Researcher: The target is an Imm32 family immunity protein from Actinomycetes: MTGGGVVLKLLREDSTGEMELSGTRSELLILVRDLRIGQGEIDMAKISDPSPYGRSLSRIEIRKASGNLRISSSGDGESLEVEGGLESLALLADNIDGFALEADQDDHLHVDYFPEHDYLADGSESLVVCIEGDAPELS

The starting binder is a nanobody: EVQLVESGGGLVQPGGSLTLSCAASGFSFRFTPMAWYRQAPGKKRELVAFIFFLGYTSYMDSVKGRFTISRDNAKNSVYLQMNSLRAEDTAVYYCAASSHRGGELSWGQGTLVTVSS

The two are predicted to dock like this:
Amino acid sequence: MTGGGVVLKLLREDSTGEMELSGTRSELLILVRDLRIGQGEIDMAKISDPSPYGRSLSRIEIRKASGNLRISSSGDGESLEVEGGLESLALLADNIDGFALEADQDDHLHVDYFPEHDYLADGSESLVVCIEGDAPELS
Amino acid sequence: EVQLVESGGGLVQPGGSLTLSCAASGFSFRFTPMAWYRQAPGKKRELVAFIFFLGYTSYMDSVKGRFTISRDNAKNSVYLQMNSLRAEDTAVYYCAASSHRGGELSWGQGTLVTVSS
Repeated sequence: MTGGGVVLKLLREDSTGEMELSGTRSELLILVRDLRIGQGEIDMAKISDPSPYGRSLSRIEIRKASGNLRISSSGDGESLEVEGGLESLALLADNIDGFALEADQDDHLHVDYFPEHDYLADGSESLVVCIEGDAPELS
Repeated sequence: EVQLVESGGGLVQPGGSLTLSCAASGFSFRFTPMAWYRQAPGKKRELVAFIFFLGYTSYMDSVKGRFTISRDNAKNSVYLQMNSLRAEDTAVYYCAASSHRGGELSWGQGTLVTVSS
């Protein structure tokens, strides 16, 4: 029996499209690995109280494609979709990797499109990444 | 409160150099993408260069090889080294930070660079 651990959490506000992804450093590094591969599906924790967001999502889906990286929610609203060329996926992975290594709970990594963004595609939804490394379930 | 304060603008001759500086406060600078924009009279504001926290950089085509963006996280500062300046580089240069959700940028007041003989 493998032990149960905290998994990534993704909260979304549908009226704005704003999303927050949080997890421990090791959980974020799983995402980093799949972003670099350009393929992956990561199941996430369902959160009973998603406040101040409206709901939680259940999965991240990563797909290699071409061009700049698109971040969006799926048509059924249950998945975060991350799709783009390997170079763009690797840039996101590098940023999350460095963030997971160096950040604390007060830090936020913004992954937000702005005009002429070098690796994010227009139409990408707002994502912020946070660390949950200080939640010791064992105490 | 987010604050961005540019300095280092001035009058230079074509072929000259300037270093622009931007001091930042009021947000988590270390992980925030930073950029320089410029606006010449009668033109739209345009992205000149940006830098992510791990040092990844990008430049508009017309300044590649002449301009260098850099950051110093210990000083909460971002810089633009401008070499081989041309008359068409004349503009107000703005420091910008991607410190808001949804891609809204925070802006400094700007610093004027005039390249003229």

What does the site look like?

Modeller: It spans a helical patch of the target around Phe99 and Glu102, strands carrying Glu18 and Val128, and a loop rich in acidic and aromatic residues from Asp112 to Tyr119. The binder's CDR1 and CDR2 loops cover the helical patch, CDR3 reaches the strands, and CDR2, CDR3 and the framework share the target loop. Numbering is sequential along each chain and follows no antibody scheme. All structures and binding effects here are computed, not measured. Each mutant is compared with the template, meaning the best design so far.

Researcher: Does the p.Phe53Asp mutant retain less affinity than the starting template?

Modeller: Yes, it is predicted to retain far less. In CDR2, the binder's Phe53 lies against target Asn95, Gly98, Phe99 and Leu109. With aspartate, the binder cannot be placed reliably. The likely reason is that a small, charged side chain is a poor cover for this largely nonpolar patch.

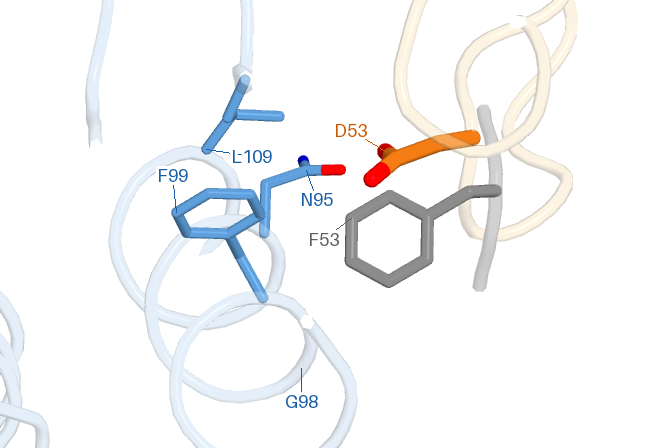
The p.Phe53Asp change, with the old side chain in gray, the new one in orange, and target Asn95, Gly98, Phe99 and Leu109 in blue. Each close-up shows one of several predicted models, with close polar atoms joined by dashes; only those that persist from model to model count as bonds in the text.

Researcher: In deciding what to keep, should we expect p.Ser28Thr to bind worse than the template?

Modeller: Yes, it is expected to bind worse. Ser28 in CDR1 hydrogen-bonds to target Asp107, while the mutant has no dependable binding arrangement. Threonine keeps the hydroxyl, so its extra methyl may disturb the local geometry, but the contacts do not settle this.

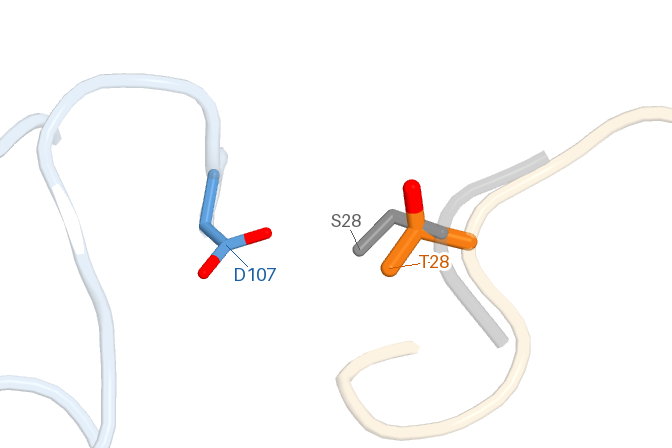
The p.Ser28Thr change beside target Asp107.

Researcher: Is the p.Gly103Tyr mutant predicted to be the better binder?

Modeller: No, it is predicted to be worse. Gly103 in CDR3 only grazes target Asp112, Tyr113 and Phe114, and with tyrosine the binder's placement becomes uncertain. The ring may lack room, or the loop may need glycine's backbone freedom.

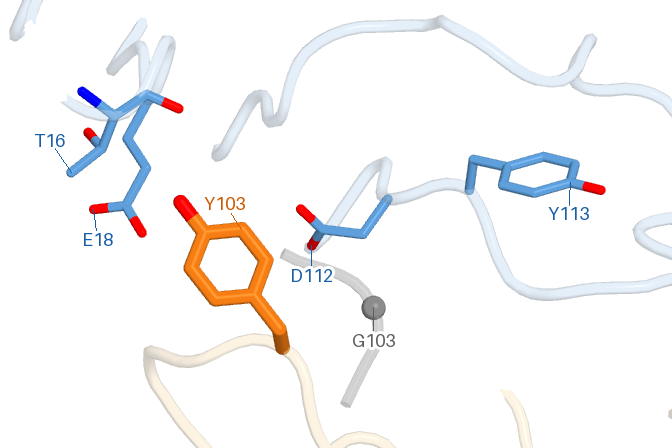
The p.Gly103Tyr mutant laid onto the template's pose, with target Thr16, Glu18, Asp112 and Tyr113.

Researcher: Does p.His100Gly improve binding?

Modeller: No, the predicted effect is roughly neutral, so the template stays. His100 in CDR3 has only glancing contact with target His110 and Asp112, as does glycine. The backbone hydrogen bond from binder Gly102 to target Asp112 disappears without an evident cost.

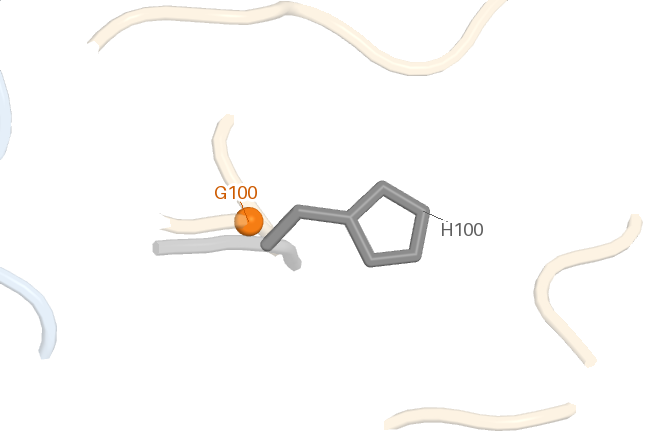
The p.His100Gly change, with no target residue close enough to be drawn.

Researcher: Suppose p.His100Thr is introduced instead. What happens to binding?

Modeller: Probably very little, according to the prediction, and histidine stays. Threonine just brushes target Asp112, and the same bond from binder Gly102 is lost. Together, the two mutants suggest that the histidine ring contributes little.

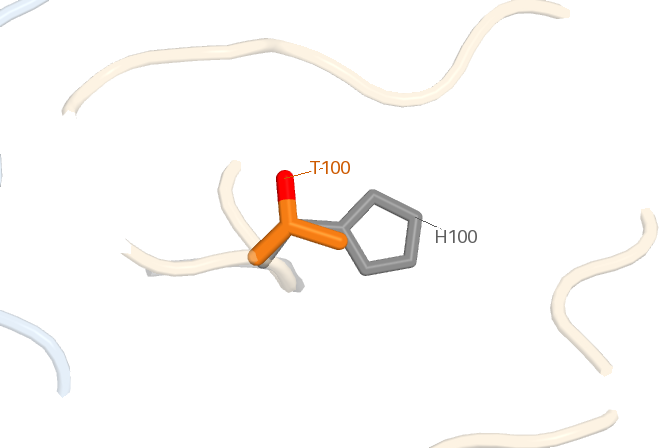
The p.His100Thr change, with no target residue near enough to show.

Researcher: Does the p.Gly102Trp mutant retain less affinity than the template?

Modeller: Yes, its predicted affinity is lower. Gly102 in CDR3 uses its backbone to hydrogen-bond with target Asp112 and Ser126, and the tryptophan mutant finds no convincing position on the target. A backbone lying this close probably leaves little space for a bulky indole.

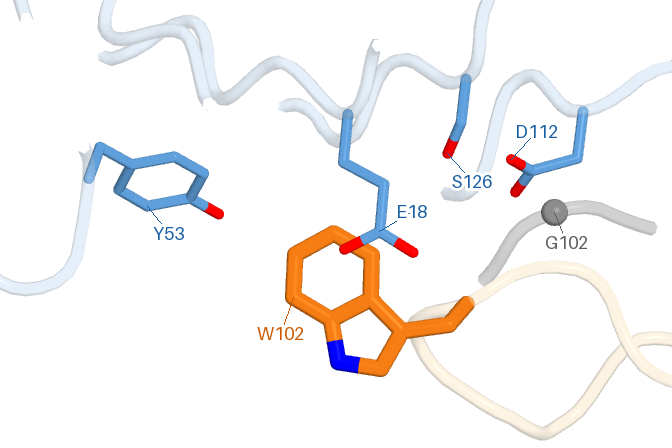
The p.Gly102Trp mutant laid onto the template's pose, with target Glu18, Tyr53, Asp112 and Ser126.

Researcher: Is p.Phe52Leu predicted to make the better binder?

Modeller: Yes, it is predicted to be better, and it becomes the template. Phe52 in CDR2 rests against target His117 and Tyr119, whereas leucine keeps only the Tyr119 contact. Elsewhere, binder Leu47 gains contact with target Phe114, binder Ser98 trades its Phe114 contact for a hydrogen bond to target Asp112, and binder Arg101 gains a salt bridge with target Glu20. Arg101 loses its bond to the backbone of target Met19, and binder Gly102 loses its bond to Asp112. The smaller hydrophobic side chain may let the whole interface settle differently.

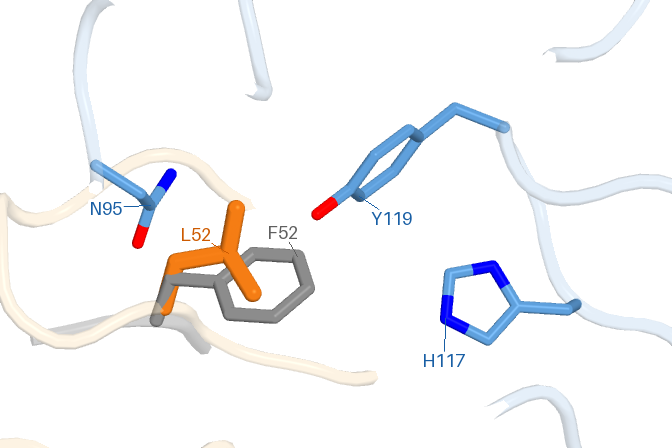
The p.Phe52Leu change among target Asn95, His117 and Tyr119.

Researcher: On this template carrying Leu52, does p.Gly103Tyr improve binding?

Modeller: No, it makes predicted binding worse here too. Binder Gly103 now has a backbone hydrogen bond to target Ser126. Tyrosine instead leans on target Glu125 and Ser126, while binder Gly102 loses its own bond to Ser126 and binder Arg101 loses its hold on target His108 and Val128. The ring seems to gain contact at its neighbours' expense.

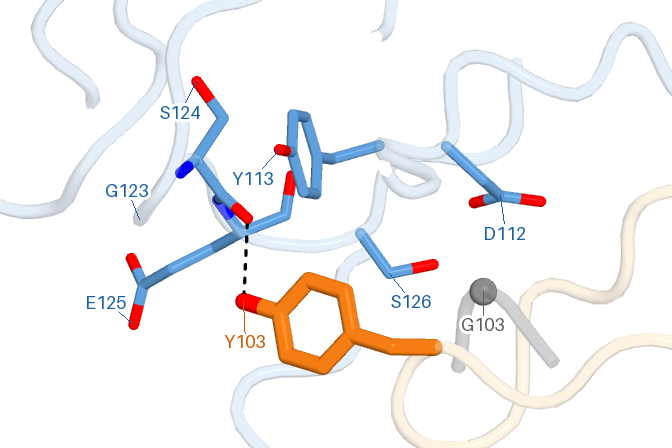
The p.Gly103Tyr change with target Asp112, Tyr113 and Gly123 through Ser126.

Researcher: Suppose the binder takes p.Ser99Ala. What happens then?

Modeller: Binding is predicted to improve, and Ala99 joins Leu52 in the template. Both serine and alanine at this CDR3 position make only marginal contact with target His110, so the contacts do not explain the gain. Removing the hydroxyl might favor the loop's bound shape or lower the cost of shedding water.

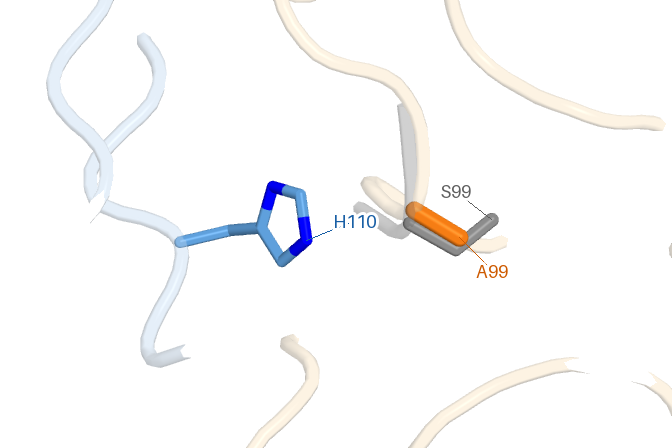
The p.Ser99Ala change beside target His110.

Researcher: Should we expect p.Gly103Arg to bind worse than this template?

Modeller: Yes, the prediction is worse. Binder Gly103 sits at the fringe of target Asp112, Tyr113 and Ser126. Arginine hydrogen-bonds to the backbone of target Ser124, and binder Pro33 gains contact with target Phe114. However, binder Leu47 comes away from target Phe114 and Glu116, and binder Arg101 loses its bond to target His108. Accommodating the long side chain apparently shifts the binder.

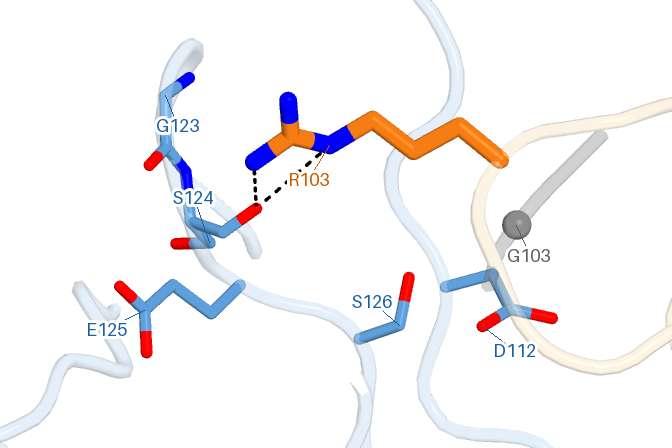
The p.Gly103Arg change with target Asp112 and Gly123 through Ser126.

Researcher: Is the p.Arg101Tyr mutant predicted to be the better binder?

Modeller: No, it is predicted to be worse. Arg101 in CDR3 lies along target Glu18 and Val128, forms a salt bridge with target Glu20, and hydrogen-bonds to target Tyr53 and His108. Tyrosine keeps much of this and adds contact with target His110, but the Tyr53 bond goes and the salt bridge becomes an ordinary hydrogen bond. This acidic patch probably prefers a positive charge.

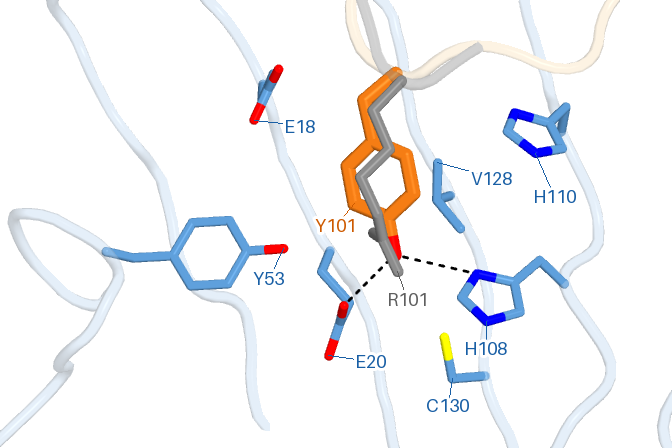
The p.Arg101Tyr change with target Glu18, Glu20, Tyr53, His108, His110, Val128 and Cys130.

Researcher: Does p.Gly103His improve binding?

Modeller: No, computed binding gets worse. Where glycine hardly meets the target, histidine contacts target Glu18, Ser126, Leu127 and Val128 and hydrogen-bonds to target Tyr53 and the Met19 backbone. Binder Pro33 also reaches target His110. The cost appears to fall on CDR2, where Phe50 loses contact with target Asp118, Tyr56 loses its hydrogen bond to that residue, and Phe53 leaves target Asn95. A residue can look well placed while the interface as a whole suffers.

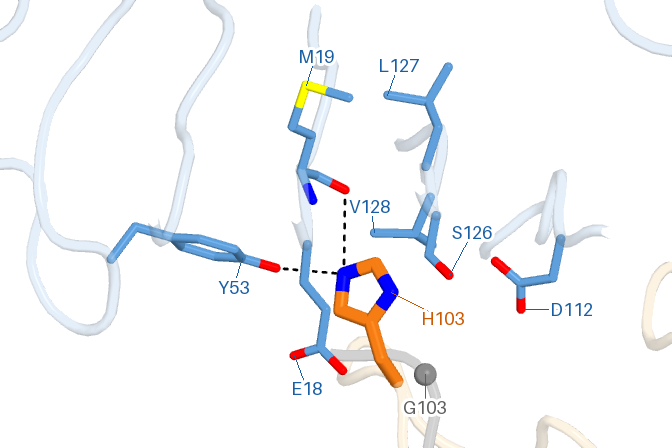
The p.Gly103His change, with the old binder laid onto the new pose beside target Glu18, Met19, Tyr53, Asp112 and Ser126 through Val128.

Researcher: Suppose p.Leu54Gly is introduced. How does binding respond?

Modeller: It is predicted to improve greatly, and Gly54 enters the template. Leu54 in CDR2 presses against target Asp94, whereas glycine has no persistent target contact. Binder Phe53 exchanges its contact with target Asn95 for one with target Glu102, and binder Ser58 no longer nestles against target Asp118, though their hydrogen bond remains. A greasy side chain is a poor partner for a carboxylate, and glycine may also let the loop seat Phe53 better. Either could contribute.

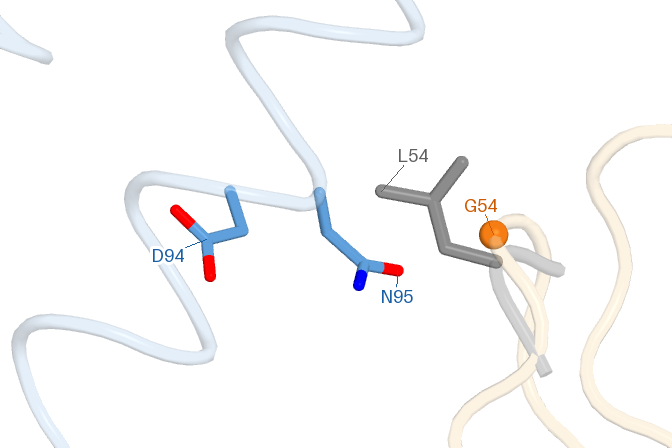
The p.Leu54Gly change beside target Asp94 and Asn95.

Researcher: Does the p.Tyr56Ile mutant retain less affinity than that template?

Modeller: Yes, it is predicted to retain less. Tyr56 in CDR2 rests on target Leu91 and hydrogen-bonds to target Asp118. Isoleucine touches both, plus target Tyr119, but has no hydroxyl for that bond. Binder Pro33 and Ala35 gain contact with target Phe114. Meanwhile, framework Leu47 moves from target Glu116 to Pro115, losing a backbone hydrogen bond, and framework Tyr37 loses its bond to the Pro115 backbone. The added packing does not seem to repay the lost hydrogen bonds.

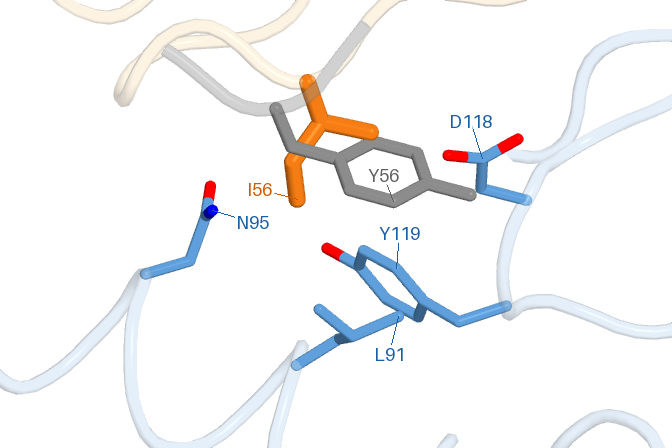
The p.Tyr56Ile change with target Leu91, Asn95, Asp118 and Tyr119.

Researcher: For choosing what to keep, should p.Arg101Gly bind worse than the template?

Modeller: Yes, it is expected to bind far worse. Glycine merely skims target Glu18, Asp112 and Ser126, giving up arginine's salt bridge, hydrogen bonds and packing. Binder Phe50 also loses contact with target His117. Since tyrosine keeps some of those interactions and costs less, both reach and charge probably matter here.

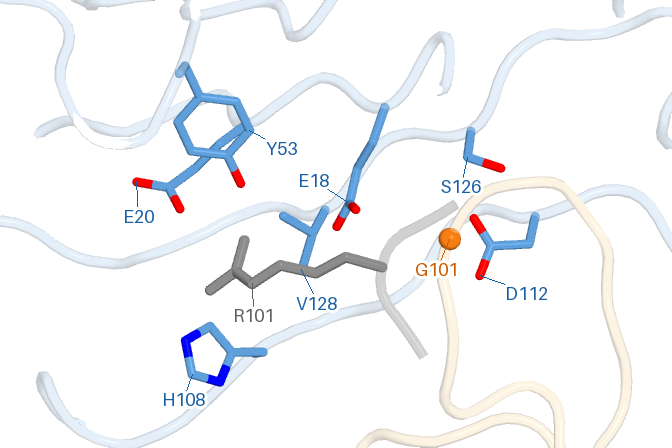
The p.Arg101Gly change with target Glu18, Glu20, Tyr53, His108, Asp112, Ser126 and Val128.

Researcher: Which design comes out best overall?

Modeller: The one carrying p.Phe52Leu, p.Leu54Gly and p.Ser99Ala, which has a confidently modelled interface and is predicted to bind far better than the start: EVQLVESGGGLVQPGGSLTLSCAASGFSFRFTPMAWYRQAPGKKRELVAFILFGGYTSYMDSVKGRFTISRDNAKNSVYLQMNSLRAEDTAVYYCAASAHRGGELSWGQGTLVTVSS

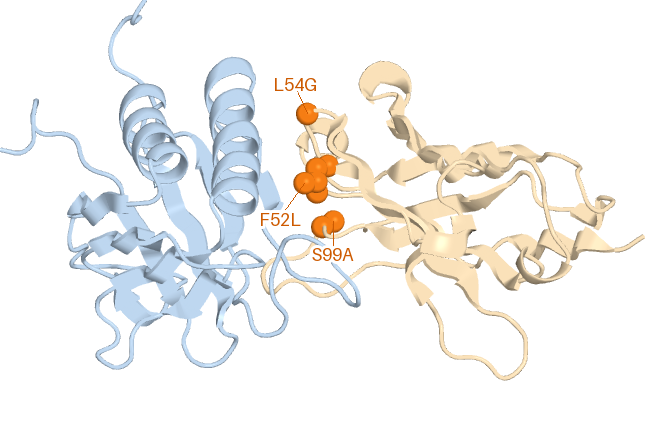
The whole final complex, with the target in pale blue, the binder in pale orange, and the side chains that differ from the start as orange spheres.

Researcher: What does this target want from a binder?

Modeller: The predictions favor a long, positive side chain at binder position 101 facing target Glu18 and Glu20, a hydrophobic ring at binder position 53 over target Gly98 and Phe99, and a tyrosine at binder position 56 bonding to target Asp118. They also prefer serine to threonine at binder position 28, opposite target Asp107. Binder Arg30 and Phe31 help cover the helical patch, and binder Tyr37, Leu47, Phe50, Ser58 and Ser98 hold the target loop, though no mutant tests these.

Around those anchors, the predictions favor smaller binder residues: leucine at 52, glycine at 54 and alanine at 99, while position 100 tolerates glycine or threonine. They argue against aspartate at 53, isoleucine at 56, loss of Arg101, and bulky replacements for Gly102 or Gly103. A new contact is worth judging by what it does to the rest of the modelled interface.